Reading a nanobody interface with HicA

The target is HicA, the toxin of a toxin-antitoxin system from Weeksellaceae, and the sequence used here may be just one domain of it. The binding site combines a helical surface with neighbouring strands.

Target sequence: MMMKYNDLEISRLIDRLEKLGIVVTDIKSSGFGNMLNFEMTYQLPNNDTSLIINFRRFDIQDIYLHFKQIIKEKV

Starting nanobody (VHH): EVQVVESGGGLVQPGGSLRLSCAASGFTFTFSTNLIAWYRQAPGNQHERVAIINQGGDANYPDSVKGRFTISRDNAKNTGYLQMNSLKSEDTAVYYCARILFVDGGGNRYEYWGQGTQVTVSS

Co-folded model of the target and the binder:
Amino acid sequence: MMMKYNDLEISRLIDRLEKLGIVVTDIKSSGFGNMLNFEMTYQLPNNDTSLIINFRRFDIQDIYLHFKQIIKEKV
Amino acid sequence: EVQVVESGGGLVQPGGSLRLSCAASGFTFTFSTNLIAWYRQAPGNQHERVAIINQGGDANYPDSVKGRFTISRDNAKNTGYLQMNSLKSEDTAVYYCARILFVDGGGNRYEYWGQGTQVTVSS
Repeated sequence: MMMKYNDLEISRLIDRLEKLGIVVTDIKSSGFGNMLNFEMTYQLPNNDTSLIINFRRFDIQDIYLHFKQIIKEKV
Repeated sequence: EVQVVESGGGLVQPGGSLRLSCAASGFTFTFSTNLIAWYRQAPGNQHERVAIINQGGDANYPDSVKGRFTISRDNAKNTGYLQMNSLKSEDTAVYYCARILFVDGGGNRYEYWGQGTQVTVSS
């Protein structure tokens, strides 16, 4: 695994979230290597309120599972 | 105060089964999401996540345990379970339960860990 931030994993996450109806409007990265962090700005389906979530590189699956549950509960 | 407690570890023969439990209590604030995850650590190794499940039942596993381990949860009892089948010597480790919480409105993520339970797979 490269020490630099891996755009492919983030791109895959964004694709998955958009398939759930999440609108991702911005994503910023900070830190280095294992300390790489992301700040993602997003909107839930049919809601124009901008929300922010912070997560680490290793949290990507957790973020997906979080949103999958959120969307399921808002049926 | 929040408590996360694992149980169900022990000594088992190869090919055997164990069921681990993860009871949690003491949460005092509202969560949008409560994930349950199981990790393991053998001496000299890094922690490996072996299962994770969201409140709606969506689960994920690494290839090393897929098909042999099953995570489940009882939301009414605030308890998670890890069913471990077809156990191998390489499954010997301390198993930890973690609770990963997201608060409404996003932005805040909390982790709570148990003390661990030993699983030993040996003839």

Residues are numbered sequentially along each chain, without an antibody scheme. The helical part of the site runs from target D59 to E73, and the strands contribute Y42 and L51 to F55. All structures and binding outcomes here are computed predictions, and none is measured in an assay. Each variant mutates the reference, meaning the best design so far, in its binding loops (CDR1, CDR2 and CDR3).

Variant 1. Problem: Binder D58, in CDR2, forms salt bridges with target K68 and K72, while G105, in CDR3, grazes target I52. Does D58Y/G105I affect predicted binding? Solution: It seems to: binding weakens, and the starting design remains the reference. No reliable pose emerges. Losing the negative charge beside the lysines is a plausible cause, but the two mutations cannot be judged separately.

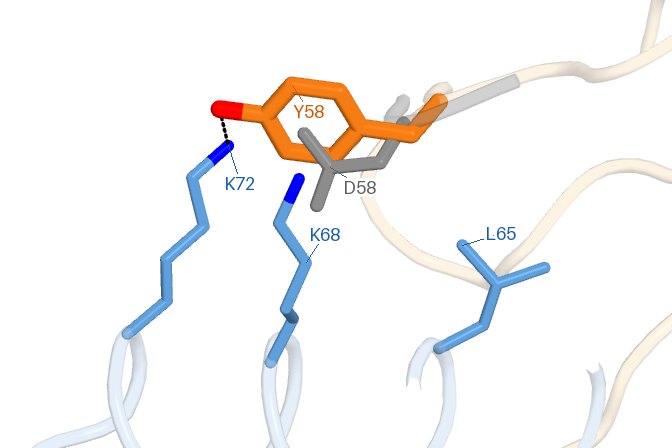
D58Y, with the old side chain in gray, the new one in orange, and target L65, K68 and K72 in blue. These views use one predicted model apiece and draw its polar contacts as dashes; the text follows the consensus of the predictions, so the two can differ.

Variant 2. Problem: Binder S32, in CDR1, makes a backbone hydrogen bond to target Q69. Does S32T undermine what the reference does well? Solution: No, it improves predicted binding and becomes the reference. T32 trades that bond for packing against target H66 and I70, probably helped by its extra methyl group. Binder G56 and G105 gain backbone hydrogen bonds to target Q69 and Y42 respectively, while binder N54 stops resting on Q69.

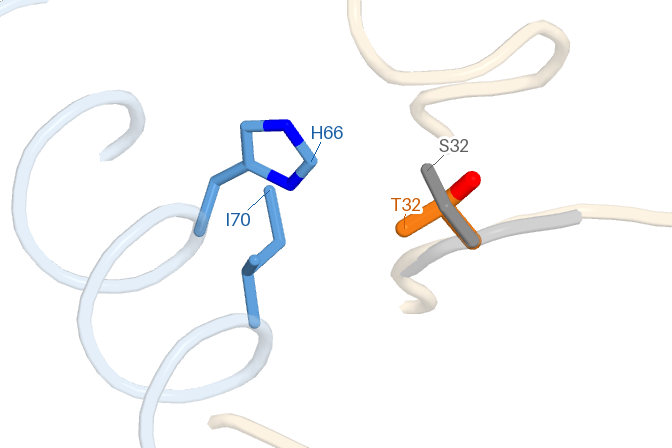
S32T with target H66 and I70.

Variant 3. Problem: Binder N54, in CDR2, hydrogen-bonds to the backbone of target L65. Is the N54I variant a stronger or weaker binder than the reference? Solution: Weaker, by prediction, and it is set aside. Its placement on the target is uncertain. Isoleucine is similar in size to asparagine, but its side chain cannot form a hydrogen bond, which may explain the loss.

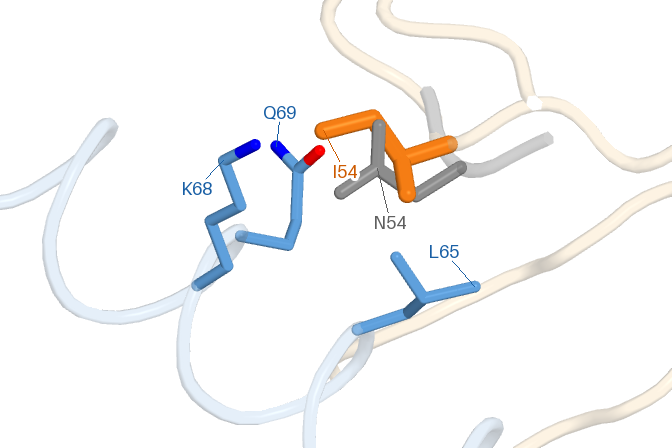
N54I with target L65, K68 and Q69.

Variant 4. Problem: Binder L35, in CDR1, lies against target D62 and L65, and F102, in CDR3, against target I53, D62, I63 and H66. Might L35K/F102T make this a weaker binder? Solution: Yes, far weaker in the prediction, with no dependable pose. Replacing two hydrophobic side chains with a charged one and a small polar one probably disrupts central packing, though the share of each is unknown.

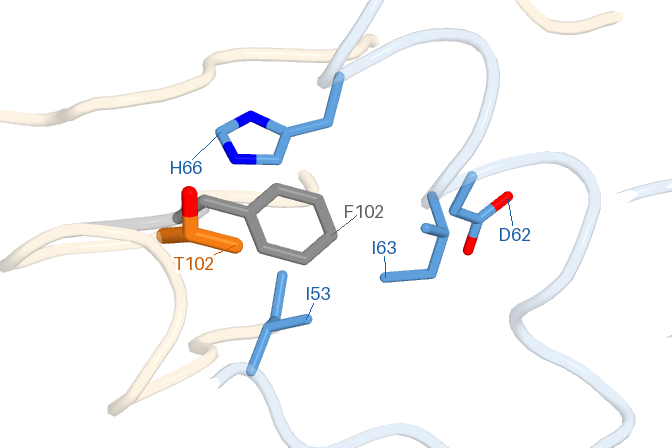
F102T, laid onto the earlier design's pose, with target I53, D62, I63 and H66.

Variant 5. Problem: Binder N54 bonds to the backbone of target L65, and binder D58 pairs with target K68 and K72. Does N54L/D58W affect how the nanobody binds? Solution: It seems to: predicted binding weakens sharply, and no convincing complex forms. Leucine cannot supply the side-chain hydrogen bond, nor tryptophan the negative charge, so either loss or both could be responsible.

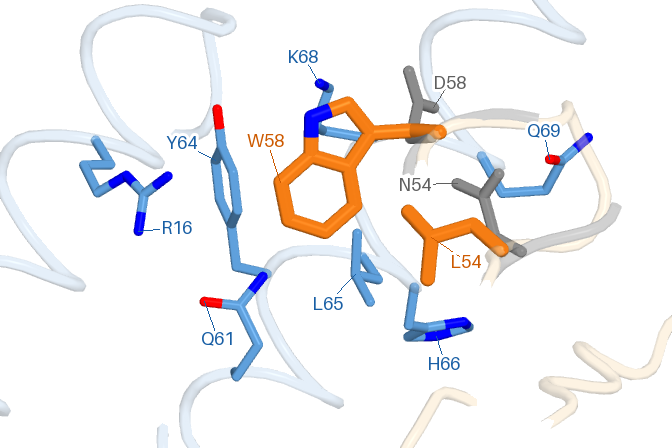
N54L/D58W, laid onto the earlier design's pose, with target residues including L65, K68 and Q69.

Variant 6. Problem: Binder G107, in CDR3, only brushes the target's N54. Does G107I undercut the reference? Solution: No, it builds on it, with better predicted binding, and is carried forward. I107 makes only a glancing contact with target I52, while binder G105 gains a backbone hydrogen bond to target H66. Direct contacts do not explain the gain; replacing a flexible glycine may settle the loop in a useful shape.

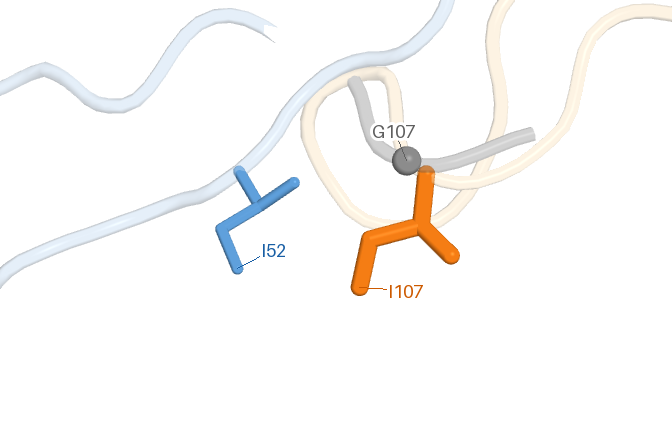
G107I with target I52.

Variant 7. Problem: Binder Q55, in CDR2, rests on target Q69 and makes a backbone hydrogen bond to it. Binder R109, in CDR3, forms salt bridges with target D59 and D62, close to the like charge of target R56. Is Q55L/R109A stronger or weaker than the reference? Solution: Much weaker, as computed, and without a trustworthy pose. Alanine cannot keep the salt bridges, but the change at 55 may matter too.

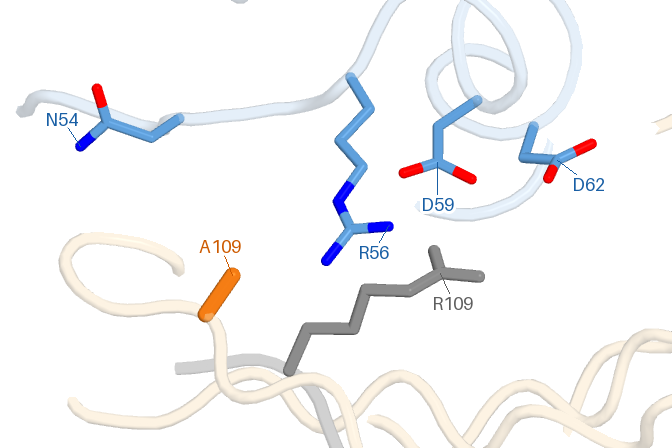
R109A with target N54, R56, D59 and D62.

Variant 8. Problem: In the current reference, binder N54 bonds to the backbone of target L65 and again leans on target Q69. Would N54Y weaken the binder? Solution: Yes, predicted binding falls steeply, and the pose is unresolved. A bulky aromatic ring probably cannot reproduce the short amide's close approach to the target backbone.

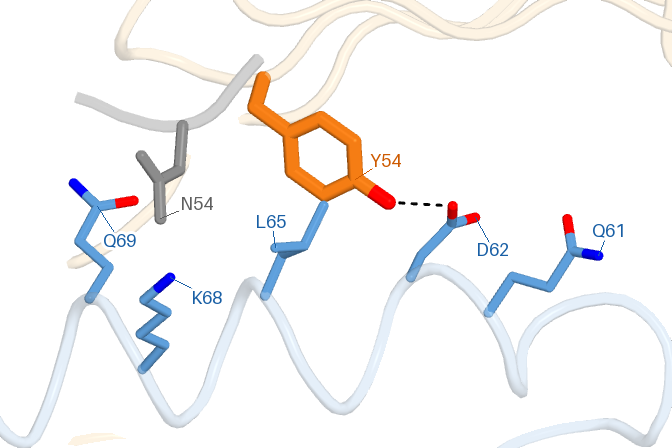
N54Y with target Q61, D62, L65, K68 and Q69.

Variant 9. Problem: Binder G105 makes a backbone hydrogen bond to target H66. Does G105E make a difference to binding? Solution: It appears to: modelled binding is far weaker. E105 loses the bond and only skims target Y42 and H66. A carboxylate is costly to remove from water, and here it seems to find no partner to repay that cost.

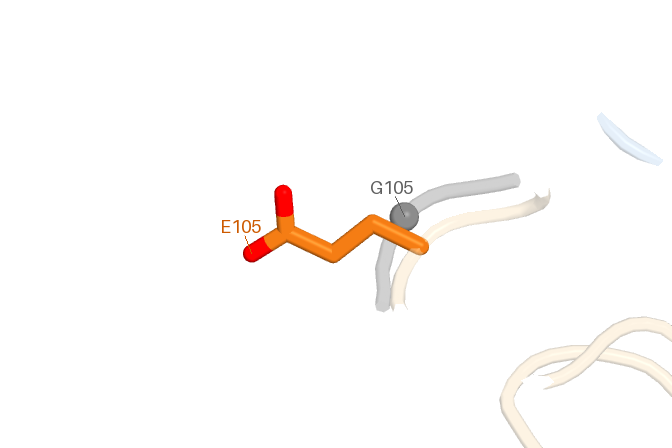
G105E, with no target residue close enough to be drawn.

Variant 10. Problem: Binder Q55 holds target Q69 through packing and a backbone hydrogen bond. Does Q55S undermine the reference? Solution: Yes, severely, according to the prediction, and the binder cannot be placed with confidence. Serine has the same backbone groups, so the result suggests that the longer glutamine side chain helps hold this segment against the helix.

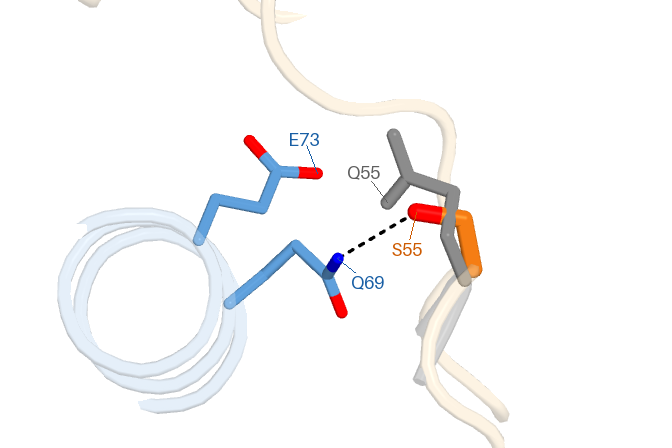
Q55S with target Q69 and E73.

Variant 11. Problem: Binder G56, in CDR2, makes backbone hydrogen bonds to target Q69 and K72. Is G56H a stronger or weaker binder than the reference? Solution: It is predicted to be far weaker, with no settled pose. Glycine permits tight turns and close backbone approaches, and a histidine may distort the turn or crowd the helix.

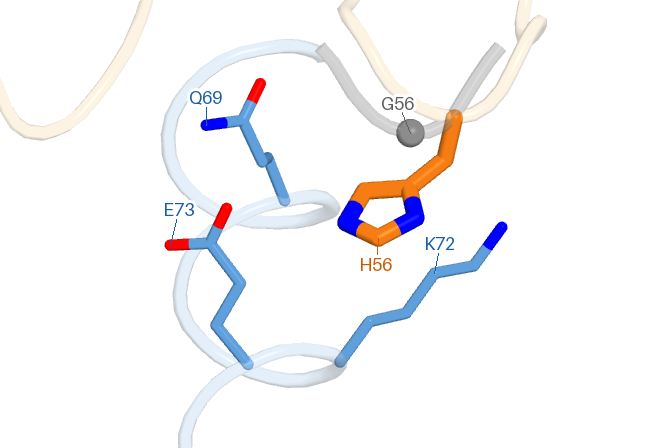
G56H with target Q69, K72 and E73.

Variant 12. Problem: Binder N54 touches target Q69 and bonds to the backbone of target L65. Might N54D, which keeps the shape and adds a charge, weaken the binder? Solution: Yes, greatly, in the model, and no reliable pose remains. Asparagine can donate a hydrogen bond to a backbone carbonyl, whereas aspartate normally only accepts. Taken with the other substitutions here, this points to a need for a compact donor.

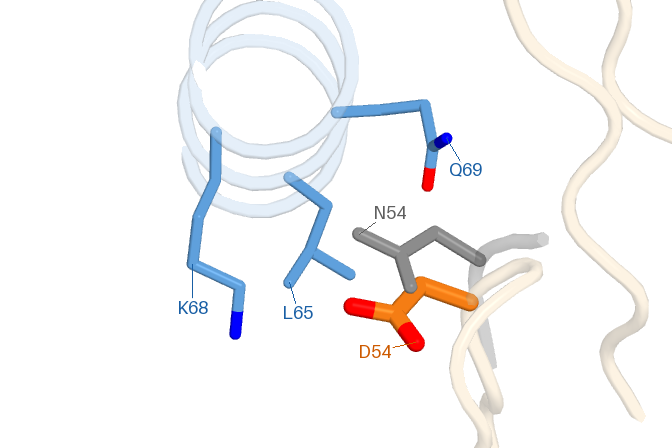
N54D with target L65, K68 and Q69.

Variant 13. Problem: Binder N60, in CDR2, sits against target Q61, and binder G105 has its backbone bond to target H66. Does N60P/G105L affect binding? Solution: It seems to: predicted binding improves, giving a new reference. P60 contacts both Q61 and L65 of the target, and L105 keeps the H66 bond while reaching target I70. Binder framework residue R49 gains a hydrogen bond to target Q61. Binder R109 gains one to the backbone of target N54, leaving target R56 and its salt bridge with D62. Added hydrophobic packing probably helps, though neither mutation can be credited alone.

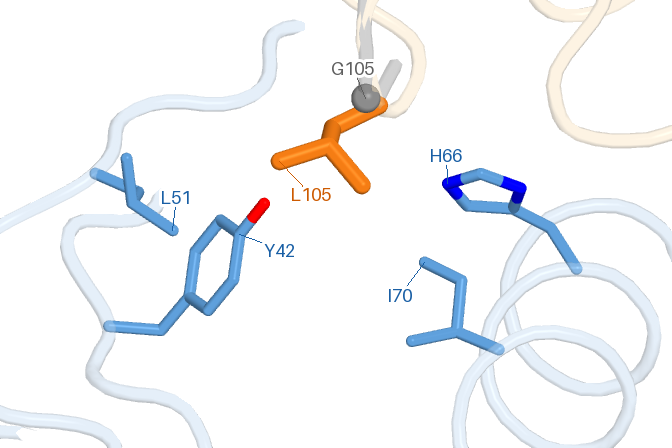
G105L with target Y42, L51, H66 and I70.

Variant 14. Problem: Binder L35 nestles against target D62 and L65. Does L35Y undo what the reference does well? Solution: Yes, predicted binding is much poorer, and the complex has no dependable arrangement. The space against the helix probably suits leucine but is too tight for a rigid ring carrying a hydroxyl.

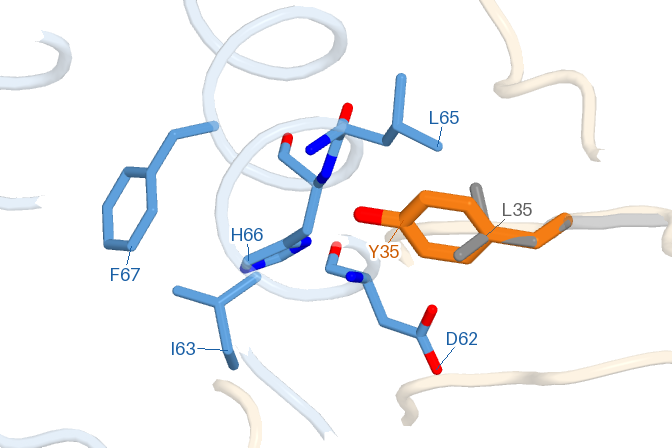
L35Y, laid onto the earlier design's pose, with target D62, I63, L65, H66 and F67.

Variant 15. Problem: Binder D58 lies against target K68 and forms salt bridges with K68 and K72. Is D58Q stronger or weaker than the reference? Solution: Far weaker, by prediction, with an uncertain pose. Glutamine is still polar but is longer and neutral. This single mutation supports the idea that the lysines favor a negative partner, consistent with the earlier variants carrying tyrosine or tryptophan here.

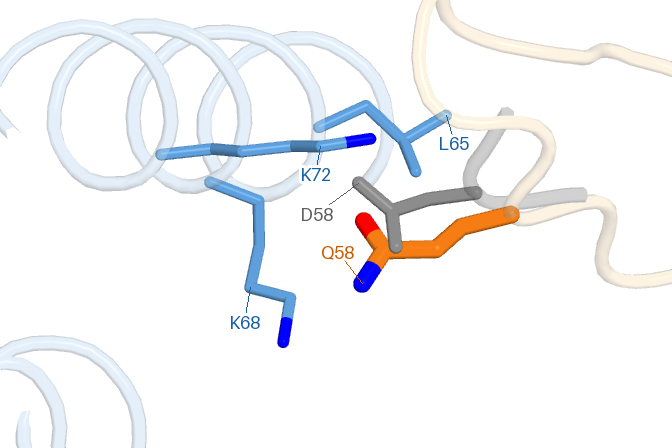
D58Q with target L65, K68 and K72.

Variant 16. Problem: Binder Q55 still has its packing and backbone bond with target Q69. Would Q55T make a weaker binder? Solution: Yes, it is expected to be weaker. T55 stays against Q69 but loses the bond. Binder L105 leaves target I70, and binder R109 gives up its bond to target N54, returning toward target R56 and D62. The shorter, branched side chain may shift how the whole nanobody sits.

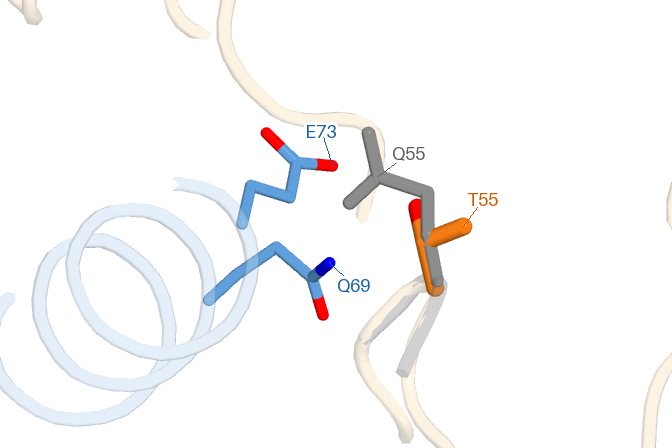
Q55T with target Q69 and E73.

Variant 17. Problem: Binder L35 contacts target D62 and L65, while binder R109 rests on target F55 and bonds to the backbone of target N54. Does L35F/R109K alter binding? Solution: It seems to: computed binding drops sharply, with no credible pose. Although both changes look conservative, phenylalanine may crowd the helix and lysine may lack arginine's reach and bonding geometry. Their effects cannot be separated.

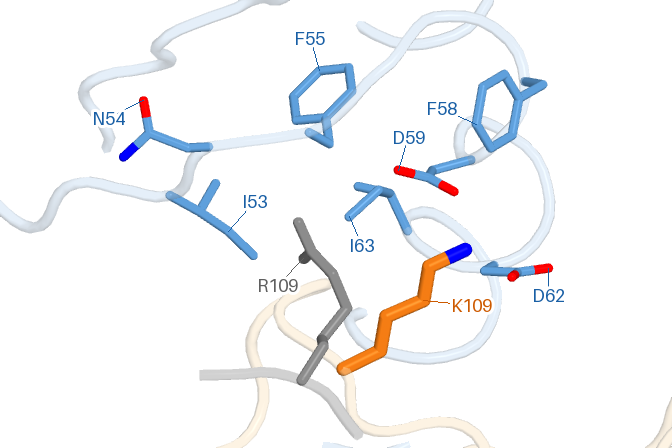
R109K, laid onto the earlier design's pose, with target residues including N54, F55, D59 and D62.

Variant 18. Problem: Binder L35 meets target D62 and L65, and the binder's I52, in CDR2, also meets L65. Does L35I/I52T undermine the reference? Solution: Yes, predicted binding weakens. I35 keeps only the D62 contact, T52 touches target Q61 and L65, and binder Q55 loses its backbone bond to target Q69. Together the mutations probably give L65 a poorer hydrophobic cover.

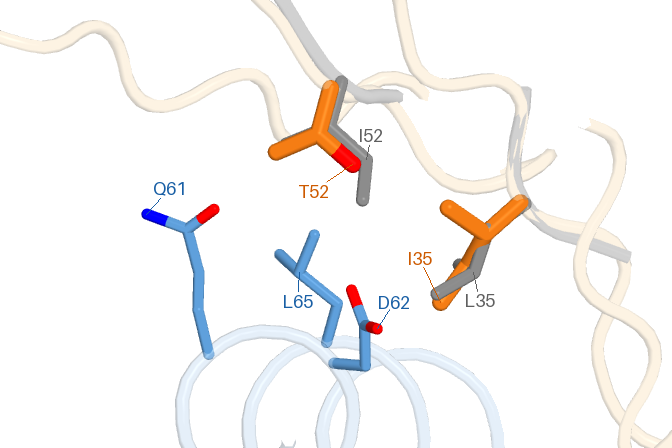
L35I/I52T with target Q61, D62 and L65.

Variant 19. Problem: Binder R109 reaches the target strand, at the backbone of N54 and at F55. Is R109T a stronger or weaker binder than the reference? Solution: Weaker, as modelled, so the reference stands. T109 makes no consistent contact with the target, probably because threonine is too short to span the gap.

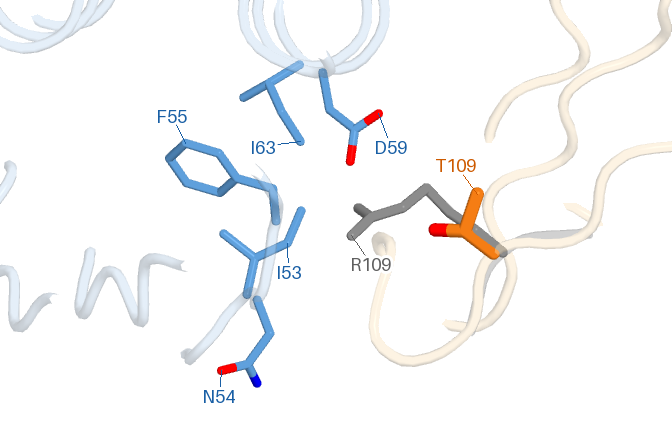
R109T with target I53, N54, F55, D59 and I63.

The highest-ranked design is variant 13, which carries S32T/N60P/G105L/G107I relative to the start. It is predicted to bind far better than the starting nanobody, and its interface is modelled with moderate confidence.

Final sequence: EVQVVESGGGLVQPGGSLRLSCAASGFTFTFTTNLIAWYRQAPGNQHERVAIINQGGDAPYPDSVKGRFTISRDNAKNTGYLQMNSLKSEDTAVYYCARILFVDLGINRYEYWGQGTQVTVSS

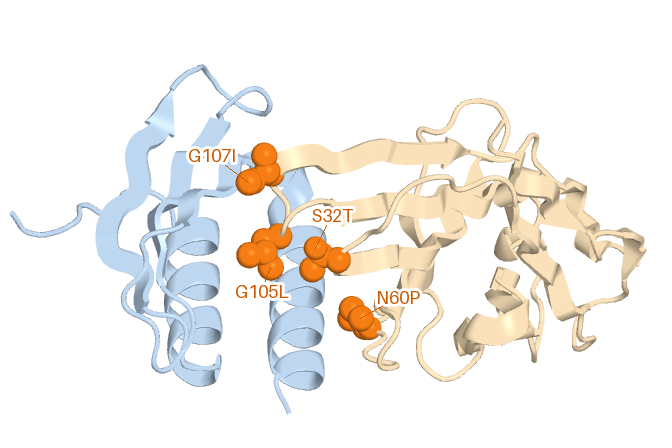
The final complex, with the target pale blue, the binder pale orange, and side chains that differ from the start as orange spheres.

What does this target want from a binder? The predictions favor closely fitted nonpolar groups along its helix. Binder L35, I52 and P60 cover target L65, binder F102 lies against target D62, I63 and H66, and binder T32 and L105 reach target I70. The evidence for I52, P60, F102 and L105 comes from paired mutations. Isoleucine is favored over glycine at binder position 107, perhaps for loop shape.

Around this packing, the predictions favor specific polar groups on the binder: a compact hydrogen-bond donor at N54, glutamine at 55 and glycine at 56 against target Q69, a negative charge at 58 facing target K68 and K72, and a long arginine at 109 reaching the strand. Binder T33 bonds to target H66, and binder R49 to target Q61 and D62, though neither is varied here. The changes to avoid, on these predictions, are aromatic bulk at 35, hydrophobic, bulky or acidic replacements at 54, shorter side chains at 55 or 109, a large residue at 56, a neutral one at 58, and a negative charge at 105.